# Nanobody design against a Puniceicoccales flavodoxin-like domain

The nanobody covers a β-strand of its target, a flavodoxin-like domain-containing protein from Puniceicoccales, along with neighbouring helices and loops. This surface mixes hydrophobic patches with charged side chains, most of them acidic.

Target sequence: MNNSVRPLDIIFGTVTGNAQALAERFSDQCDQLNIPCTLTAAEDWAMESFGVTGRNTVLIFSTWGDGEPPDDAIEFCETLYDQKLPVSHLHYAVVALGDSAYDDFCGCGRRLDDALSNAGATRIMDRVELDVDFDDGFDAWMESFFELRSLQQLSTVTTNQVG

Starting nanobody: QVQLVETGGGLVQPGGSLRLSCTASGYTFDDDELNWVRQAPGKGLEWLSGILVPSNQEYYVDSVKGRFTISRDNAKNTLYLQMNSLQPDDTAVYFCARWPVRSTSGKNNYWGQGTQVTVSS

A model of the two together, with the target as the first chain:
């Protein structure tokens, strides 16, 4: 039994349900692998919970219009954009969904990643930006996440790669 | 109204043991992550250990692994933390916290008021 595993908070923001479905799929895989996780819609997330150390955070967010947050995630995103929360201890990853037919592709997820990075949080995986054909890219991202976690010692992995 | 109440804190000598309890009222644990979190003087909140309901899968931060044991008694609606080999840097207020595993039903996070543990000669 791996008693030193960091628990995972999965937070999603969705426009049409796609980010929620991916977050649910990721949560189900975590359950099958006995990885302790929670799954929370951004609108239900108590922002003070970011004050707790020793956990990993995964953000799975759609983009609306020309780079805007989903309506139900506006408050969550604006609170992080404001840069006043002390989140420098967070270990996080962002999965951004978008549609390259629109301006500011994956703008919501990119701005969340920028806000957390600028606040000093530690990226455990590079942000992935997924277009409307997101299934294969998300499956690959999940495989990478579980490979990193199987090493048990990883709490921070900062890479600036564009794939 | 949901309440979580911690008991069992106190003063103990280095190397000693304490057992913390957290009893819920107004709520029965289900589909939850039940957690122990501490706050040492002048420090932030540090997650220590969690147990999933109903699976009873348990996990720990490295600093307490092997010394602390989380458990629960479903019939008593109570979460426990057995703390052994206590050292002065374990001095803190200890909170129990309940976080829903799935929040799509509108469930809330709940925190107790905390119980003081002081490890000192």
């Amino acid at each position: 039994m791996n008693n030193s595993v960091r628990p995972l908070d999965i937070i999603f923001g969705t426009v049409t349900g796609n980010a929620q479905a991916l977050a649910e799929r990721f949560s189900d895989q975590c359950d099958q692998l006995n990885i302790p996780c929670t799954l929370t819609a951004a609108e239900d997330w108590a922002m003070e919970s970011f004050g707790v150390t020793g956990r990993n955070t995964v953000l799975i967010f759609s983009t609306w219009g020309d780079g805007e947050p989903p309506d139900d995630a506006i408050e969550f995103c604006e609170t992080l954009y404001d840069q006043k929360l002390p989140v420098s201890h967070l270990h996080y990853a962002v999965v951004a969904l978008g549609d390259s037919a629109y301006d500011d592709f994956c703008g919501c997820g990119r701005r969340l990643d920028d806000a957390l990075s600028n606040a000093g949080a530690t990226r455990i995986m590079d942000r992935v930006e997924l277009d409307v054909d997101f299934d294969d890219g998300f499956d690959a991202w999940m495989e990478s996440f579980f490979e990193l976690r199987s090493l048990q010692q990883l709490s921070t992995v900062t890479t600036n790669q564009v794939g | 109204q949901v309440q979580l109440v911690e008991t069992g804190g106190g003063l103990v000598q280095p190397g000693g043991s304490l057992r913390l309890s957290c009893t819920a009222s107004g709520y029965t644990f289900d589909d939850d992550e039940l957690n122990w979190v501490r706050q040492a003087p002048g420090k932030g909140l540090e997650w220590l250990s969690g147990i999933l309901v109903p699976s009873n899968q348990e996990y720990y931060v490295d600093s307490v692994k092997g010394r602390f044991t989380i458990s629960r008694d479903n019939a008593k609606n109570t979460l426990y933390l057995q703390m052994n080999s206590l050292q002065p840097d374990d001095t803190a207020v200890y909170f129990c916290a309940r976080w829903p595993v799935r929040s799509t039903s509108g469930k809330n996070n709940y925190w107790g008021q905390g119980t003081q543990v002081t490890v000192s000669s």

The structures and the scores that rank them come from computer prediction, not from laboratory measurement. Numbering is sequential along each chain and follows no antibody scheme. Each variant is made from, and compared with, the best design so far, called the parent.

## 1. R102K

In the binder's CDR3, Arg102 forms salt bridges with target Asp28 and Asp31, hydrogen-bonds to Ser27 and rests against Leu39. With lysine here, predicted affinity decreases, and the edit is dropped.

The variant has no reliably modelled pose. Lysine keeps the charge, but probably cannot bridge these partners as arginine's broad guanidinium group does.

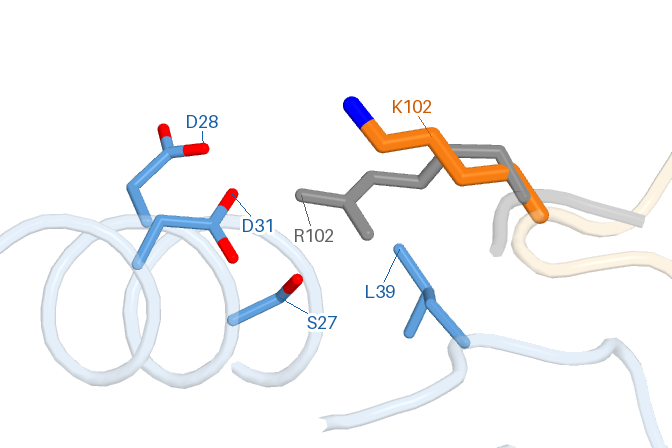
R102K, with the old side chain in gray, the new one in orange, and target Ser27, Asp28, Asp31 and Leu39 in blue. Only one of the repeated predictions is pictured each time, with dashes for its possible hydrogen bonds; some don't hold up in repeat predictions, and the text doesn't count them.

## 2. E58T and W99F

Binder Glu58 in CDR2 grazes target Met1 and Asn3, while Trp99 in CDR3 lies against target Arg55. The variant ranks higher and becomes the parent.

Thr58 stays loosely beside the target's N-terminus, and Phe99 keeps the Arg55 contact. A smaller ring may fit more easily, but the contacts change too little to explain the gain or assign it to either edit.

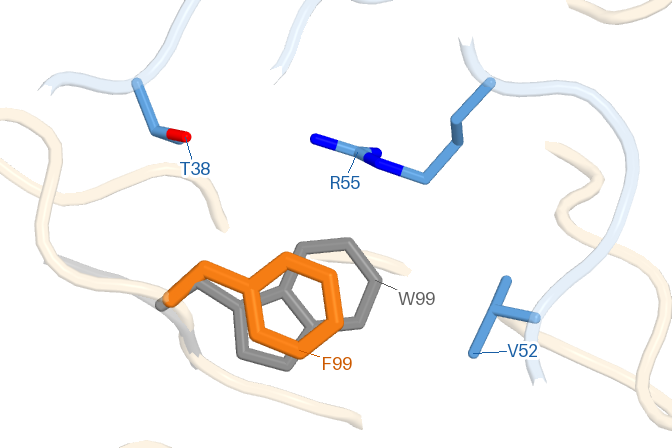
W99F beside target Thr38, Val52 and Arg55.

## 3. L52I and Y59E

Leu52 and Tyr59 in CDR2 both pack against target Pro36, and the tyrosine also hydrogen-bonds to the backbone of target Asn34. Editing both brings a large predicted loss, so the parent stays.

No dependable pose emerges. Glutamate removes an aromatic face well suited to proline, and isoleucine branches closer to the backbone, so either could disturb this patch.

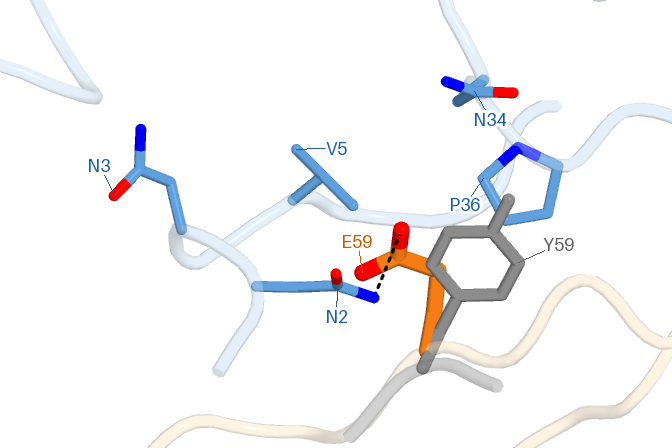
Y59E near target Val5, Asn34 and Pro36.

## 4. Q57N

Gln57 in CDR2 hydrogen-bonds to target Asn34, and the edit shortens it by one carbon. The result is superior by the score, and Asn57 is carried forward.

The shorter amide only brushes Asn34. The hydrogen bond appears dispensable, though the contacts do not explain the improvement.

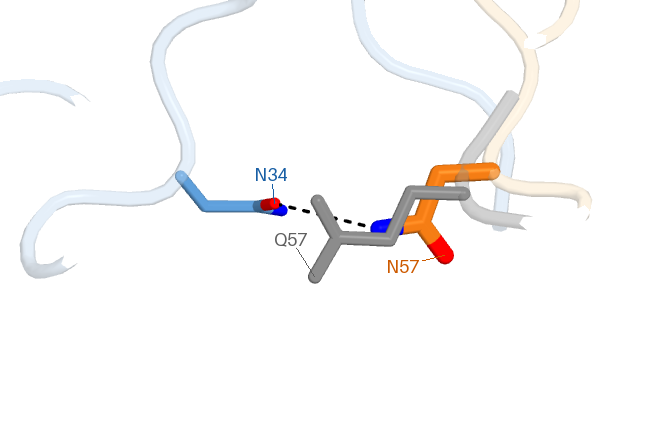
Q57N next to target Asn34.

## 5. V101T and K107S

In CDR3, Val101 makes a backbone-to-backbone hydrogen bond with target Leu39, and Lys107 lightly touches target Asp44. The variant ranks far lower, and neither edit is kept.

Its placement on the target is uncertain. In this parent, a more polar residue at 101 may unsettle the backbone pairing, or the lost positive charge may matter near an acidic surface.

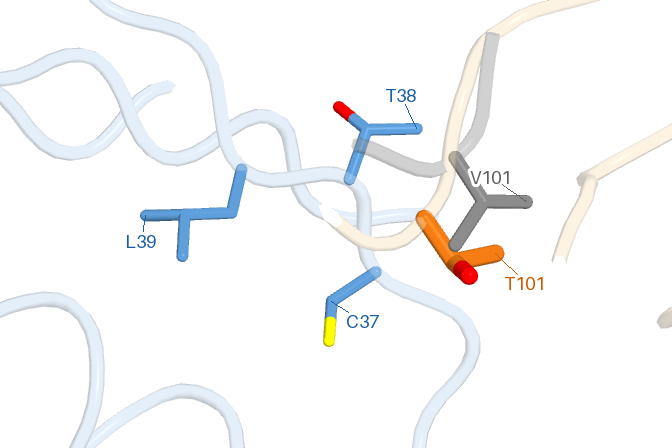
V101T alongside target Cys37, Thr38 and Leu39.

## 6. S103A and N109P

Ser103 in CDR3 pairs with the backbone of target Leu39, contacts Thr40 and hydrogen-bonds to Asp44. Binder Asn109 hydrogen-bonds to target Ser49. With both replaced, the modelled interface improves greatly, giving a new parent.

Ala103 packs against target Phe12 and Leu39, and Pro109 against target Trp45 and Ala46. Binder Glu33, Leu45 and Phe99 gain contacts with target Thr38, Gly51 and Asp9 respectively, while binder Val101 loses its backbone bond. Nonpolar packing seems to suit these aromatic patches, and proline may stiffen the loop, but the credit belongs to the pair.

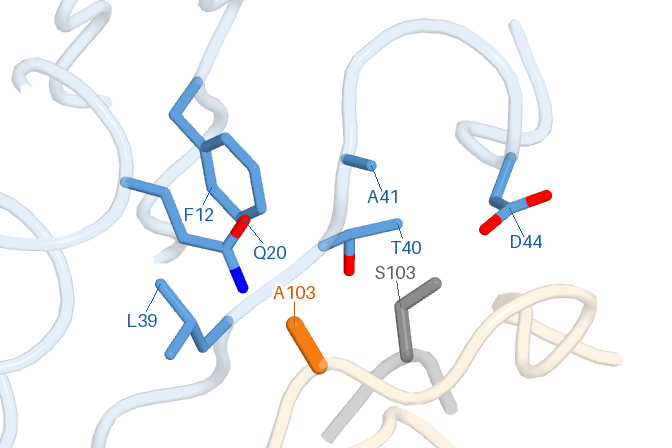
S103A among target Phe12, Leu39, Thr40 and Asp44.

## 7. P100Y

Pro100 in CDR3 shares a backbone hydrogen bond with target Leu39 and sits against Thr40. Predicted affinity decreases sharply with tyrosine, so proline remains.

The complex cannot be modelled with confidence. Proline probably holds the backbone in position for pairing, whereas tyrosine adds both flexibility and bulk.

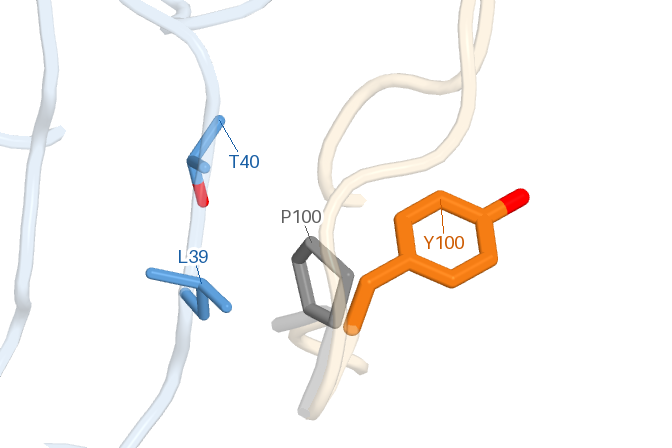
P100Y with target Leu39 and Thr40.

## 8. L52N and F99W

Binder Leu52 contacts target Pro36, and binder Phe99 nestles among target Asp9, Thr38, Trp45, Ser49 and Arg55. The variant is far inferior by the score and is discarded.

There is no trustworthy pose to inspect. Asparagine is a poor hydrophobic partner for proline, and tryptophan, although present at the start, may now be too large for its site. Either could be responsible.

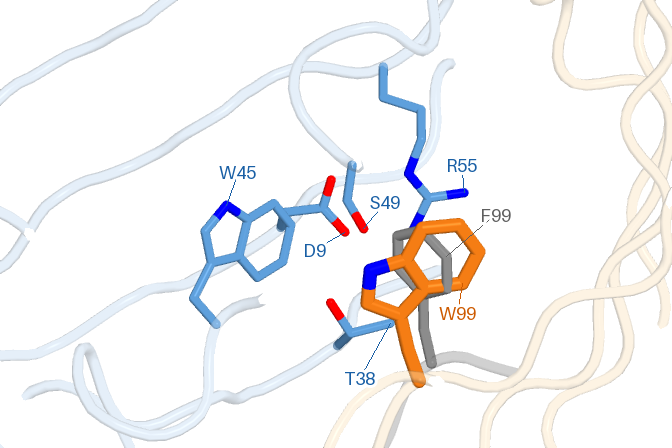
F99W surrounded by target Asp9, Thr38, Trp45, Ser49 and Arg55.

## 9. E33M

Glu33 in CDR1 forms a salt bridge with target Arg55 and touches Thr38, but also lies near the like charge of target Asp9. Methionine gives a predicted gain and joins the parent.

Met33 lies across target Pro7, Pro36 and Thr38, and binder Asn35 now hydrogen-bonds to Arg55. Reduced repulsion and added hydrophobic contact probably outweigh the lost salt bridge.

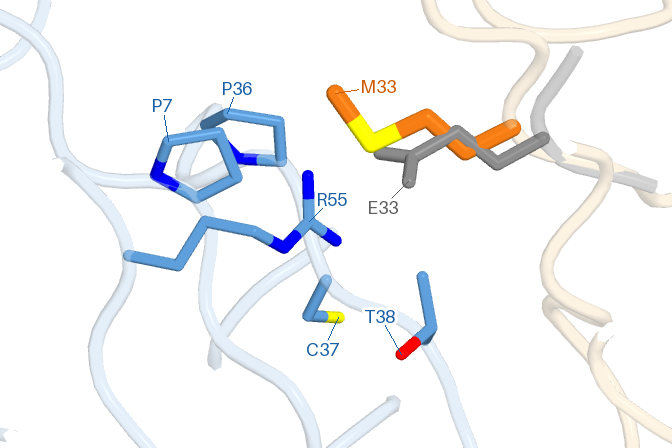
E33M facing target Pro7, Pro36, Thr38 and Arg55.

## 10. D32V

Asp32 in CDR1 has no consistent contact with the target. The valine variant ranks lower, and aspartate is retained.

Val32 finds no steady partner either, and the backbone of binder Gly106 loses its hydrogen bond to target Asp44. The effect is presumably indirect, perhaps through loop shape.

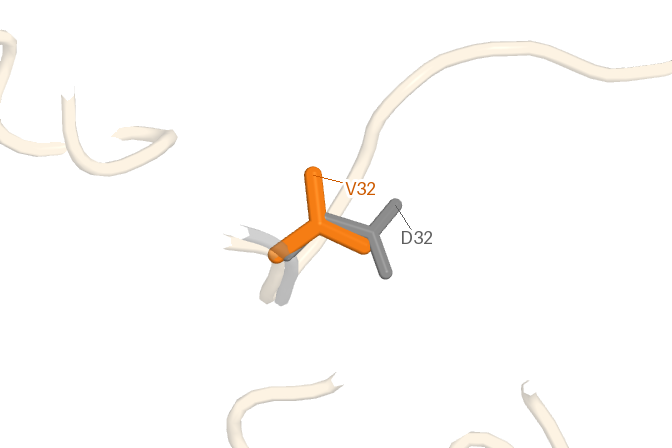
D32V, with no target residue near enough to draw.

## 11. A103D

The methyl group of binder Ala103 sits against target Phe12 and Leu39. With aspartate, the modelled interface deteriorates severely, and the parent is unchanged.

Asp103 keeps only a faint contact with Leu39. A charge is probably costly on this hydrophobic patch, especially with target Asp44 nearby.

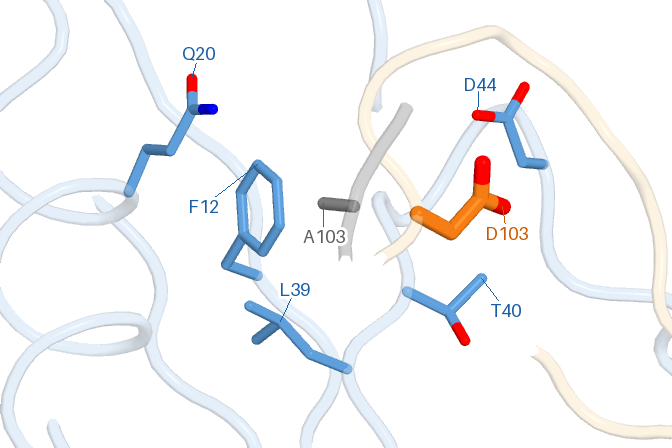
A103D near target Phe12, Leu39 and Asp44.

## 12. V101T and K107S

This pair returns on the current parent, where binder Val101 only skims target Ser27, Cys37, Thr38 and Leu39, and binder Lys107 grazes target Thr40 and Asp44. Predicted affinity is about the same, and the edits are not adopted.

The new residues keep those light contacts, though binder Phe99 loses its contact with target Asp9. Unlike in the parent of variant 5, position 101 makes no backbone bond here, which may explain the tolerance. An edit's effect depends on the design it is made in.

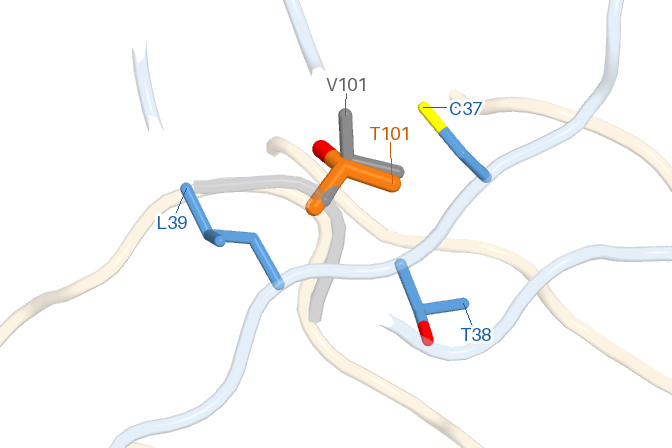
V101T beside target Cys37, Thr38 and Leu39.

## 13. N35W and V101W

Binder Asn35 hydrogen-bonds to target Arg55, while binder Val101 lies loosely along the target strand. Tryptophan at both positions causes a large predicted loss and is not carried forward.

No convincing pose is found. The first edit removes the amide that engages Arg55, and either bulky ring could crowd the interface.

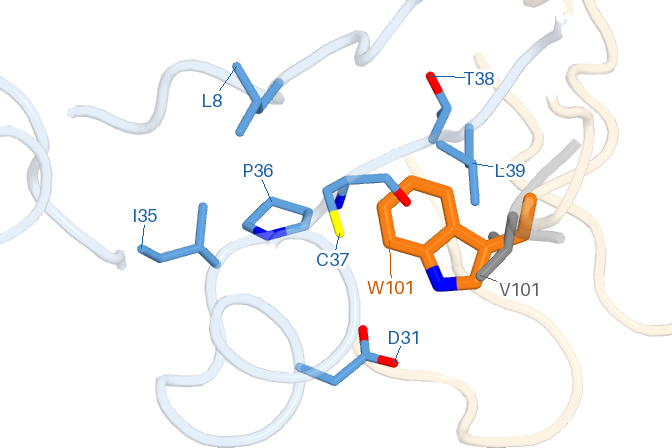
V101W, with the variant laid onto the parent's pose, near target Asp31, Pro36, Cys37, Thr38 and Leu39.

## 14. G106S

Gly106 in CDR3 hydrogen-bonds through its backbone to target Asp44. Serine is inferior by the score, so glycine stays.

Ser106 has no stable target contact, and binder Asn108 also leaves Asp44. Binder Lys107 now meets that aspartate, and binder Asn57 and Tyr59 bond to target Asn34, but these contacts apparently do not compensate. The loop may need a backbone shape that glycine adopts more readily.

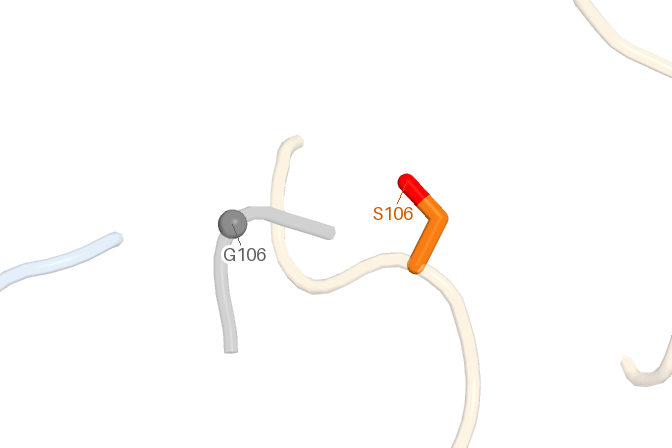
G106S, with the parent laid onto the variant's pose and no target residue near enough to draw.

## 15. L52V and P100L

Binder Leu52 rests on target Pro36, and binder Pro100 pairs with the backbone of target Leu39. The variant ranks far lower and is set aside.

Val52 scarcely reaches Pro36, and Leu100 only brushes target Thr38 and Leu39. Backbone pairing shifts to binder Val101 and Ala103, while binder Met33 loses target Thr38 and binder Phe99 loses target Trp45 and Ser49. CDR3 seems to settle differently without proline, although the shorter residue at 52 may also contribute.

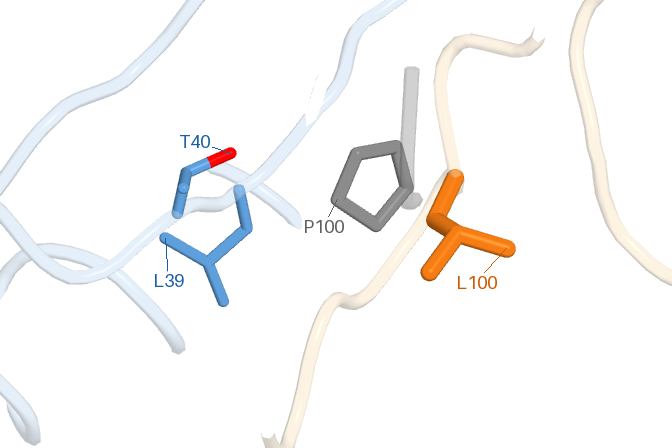
P100L against target Leu39 and Thr40.

## The best design and what the target favors

Variant 9 is the best overall and ranks far higher than the start, with a confidently predicted interface. It carries E33M, Q57N, E58T, W99F, S103A and N109P.

Final nanobody: QVQLVETGGGLVQPGGSLRLSCTASGYTFDDDMLNWVRQAPGKGLEWLSGILVPSNNTYYVDSVKGRFTISRDNAKNTLYLQMNSLQPDDTAVYFCARFPVRATSGKNPYWGQGTQVTVSS

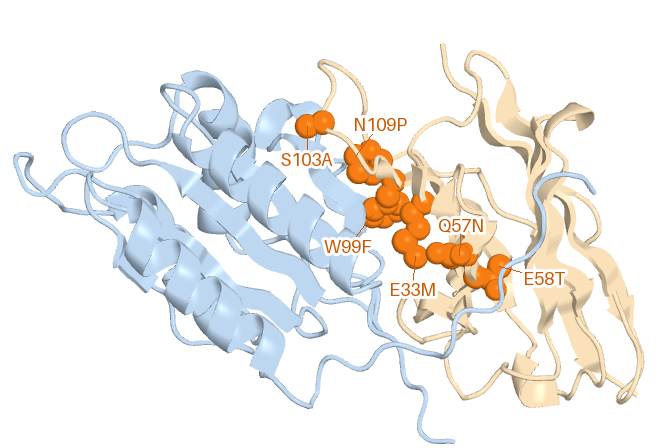
The final complex, with the target in pale blue, the binder in pale orange and side chains that differ from the start as orange spheres.

The predictions favor nonpolar side chains of modest size across the interface. Binder Met33 and Leu52, together with Tyr59, cover target Pro36. Binder Ala103 meets target Phe12 and Leu39, and binder Phe99 and Pro109 contact target Trp45. Support for the residues at 52, 59, 99 and 109 comes only from paired edits. The unedited framework residues Val37, Leu45, Trp47 and Trp111 hold the target loop around Val52 and Thr53.

For polar contacts, the predictions favor arginine at binder position 102, facing target Asp28 and Asp31. They also favor proline at 100 and glycine at 106, whose backbones bond to target Leu39 and Asp44, and possibly a small amide at 35 for target Arg55. They argue against acidic residues at binder positions 33 and 103, valine at 32, larger residues at 100 or 106, and tryptophans at 35 and 101 together.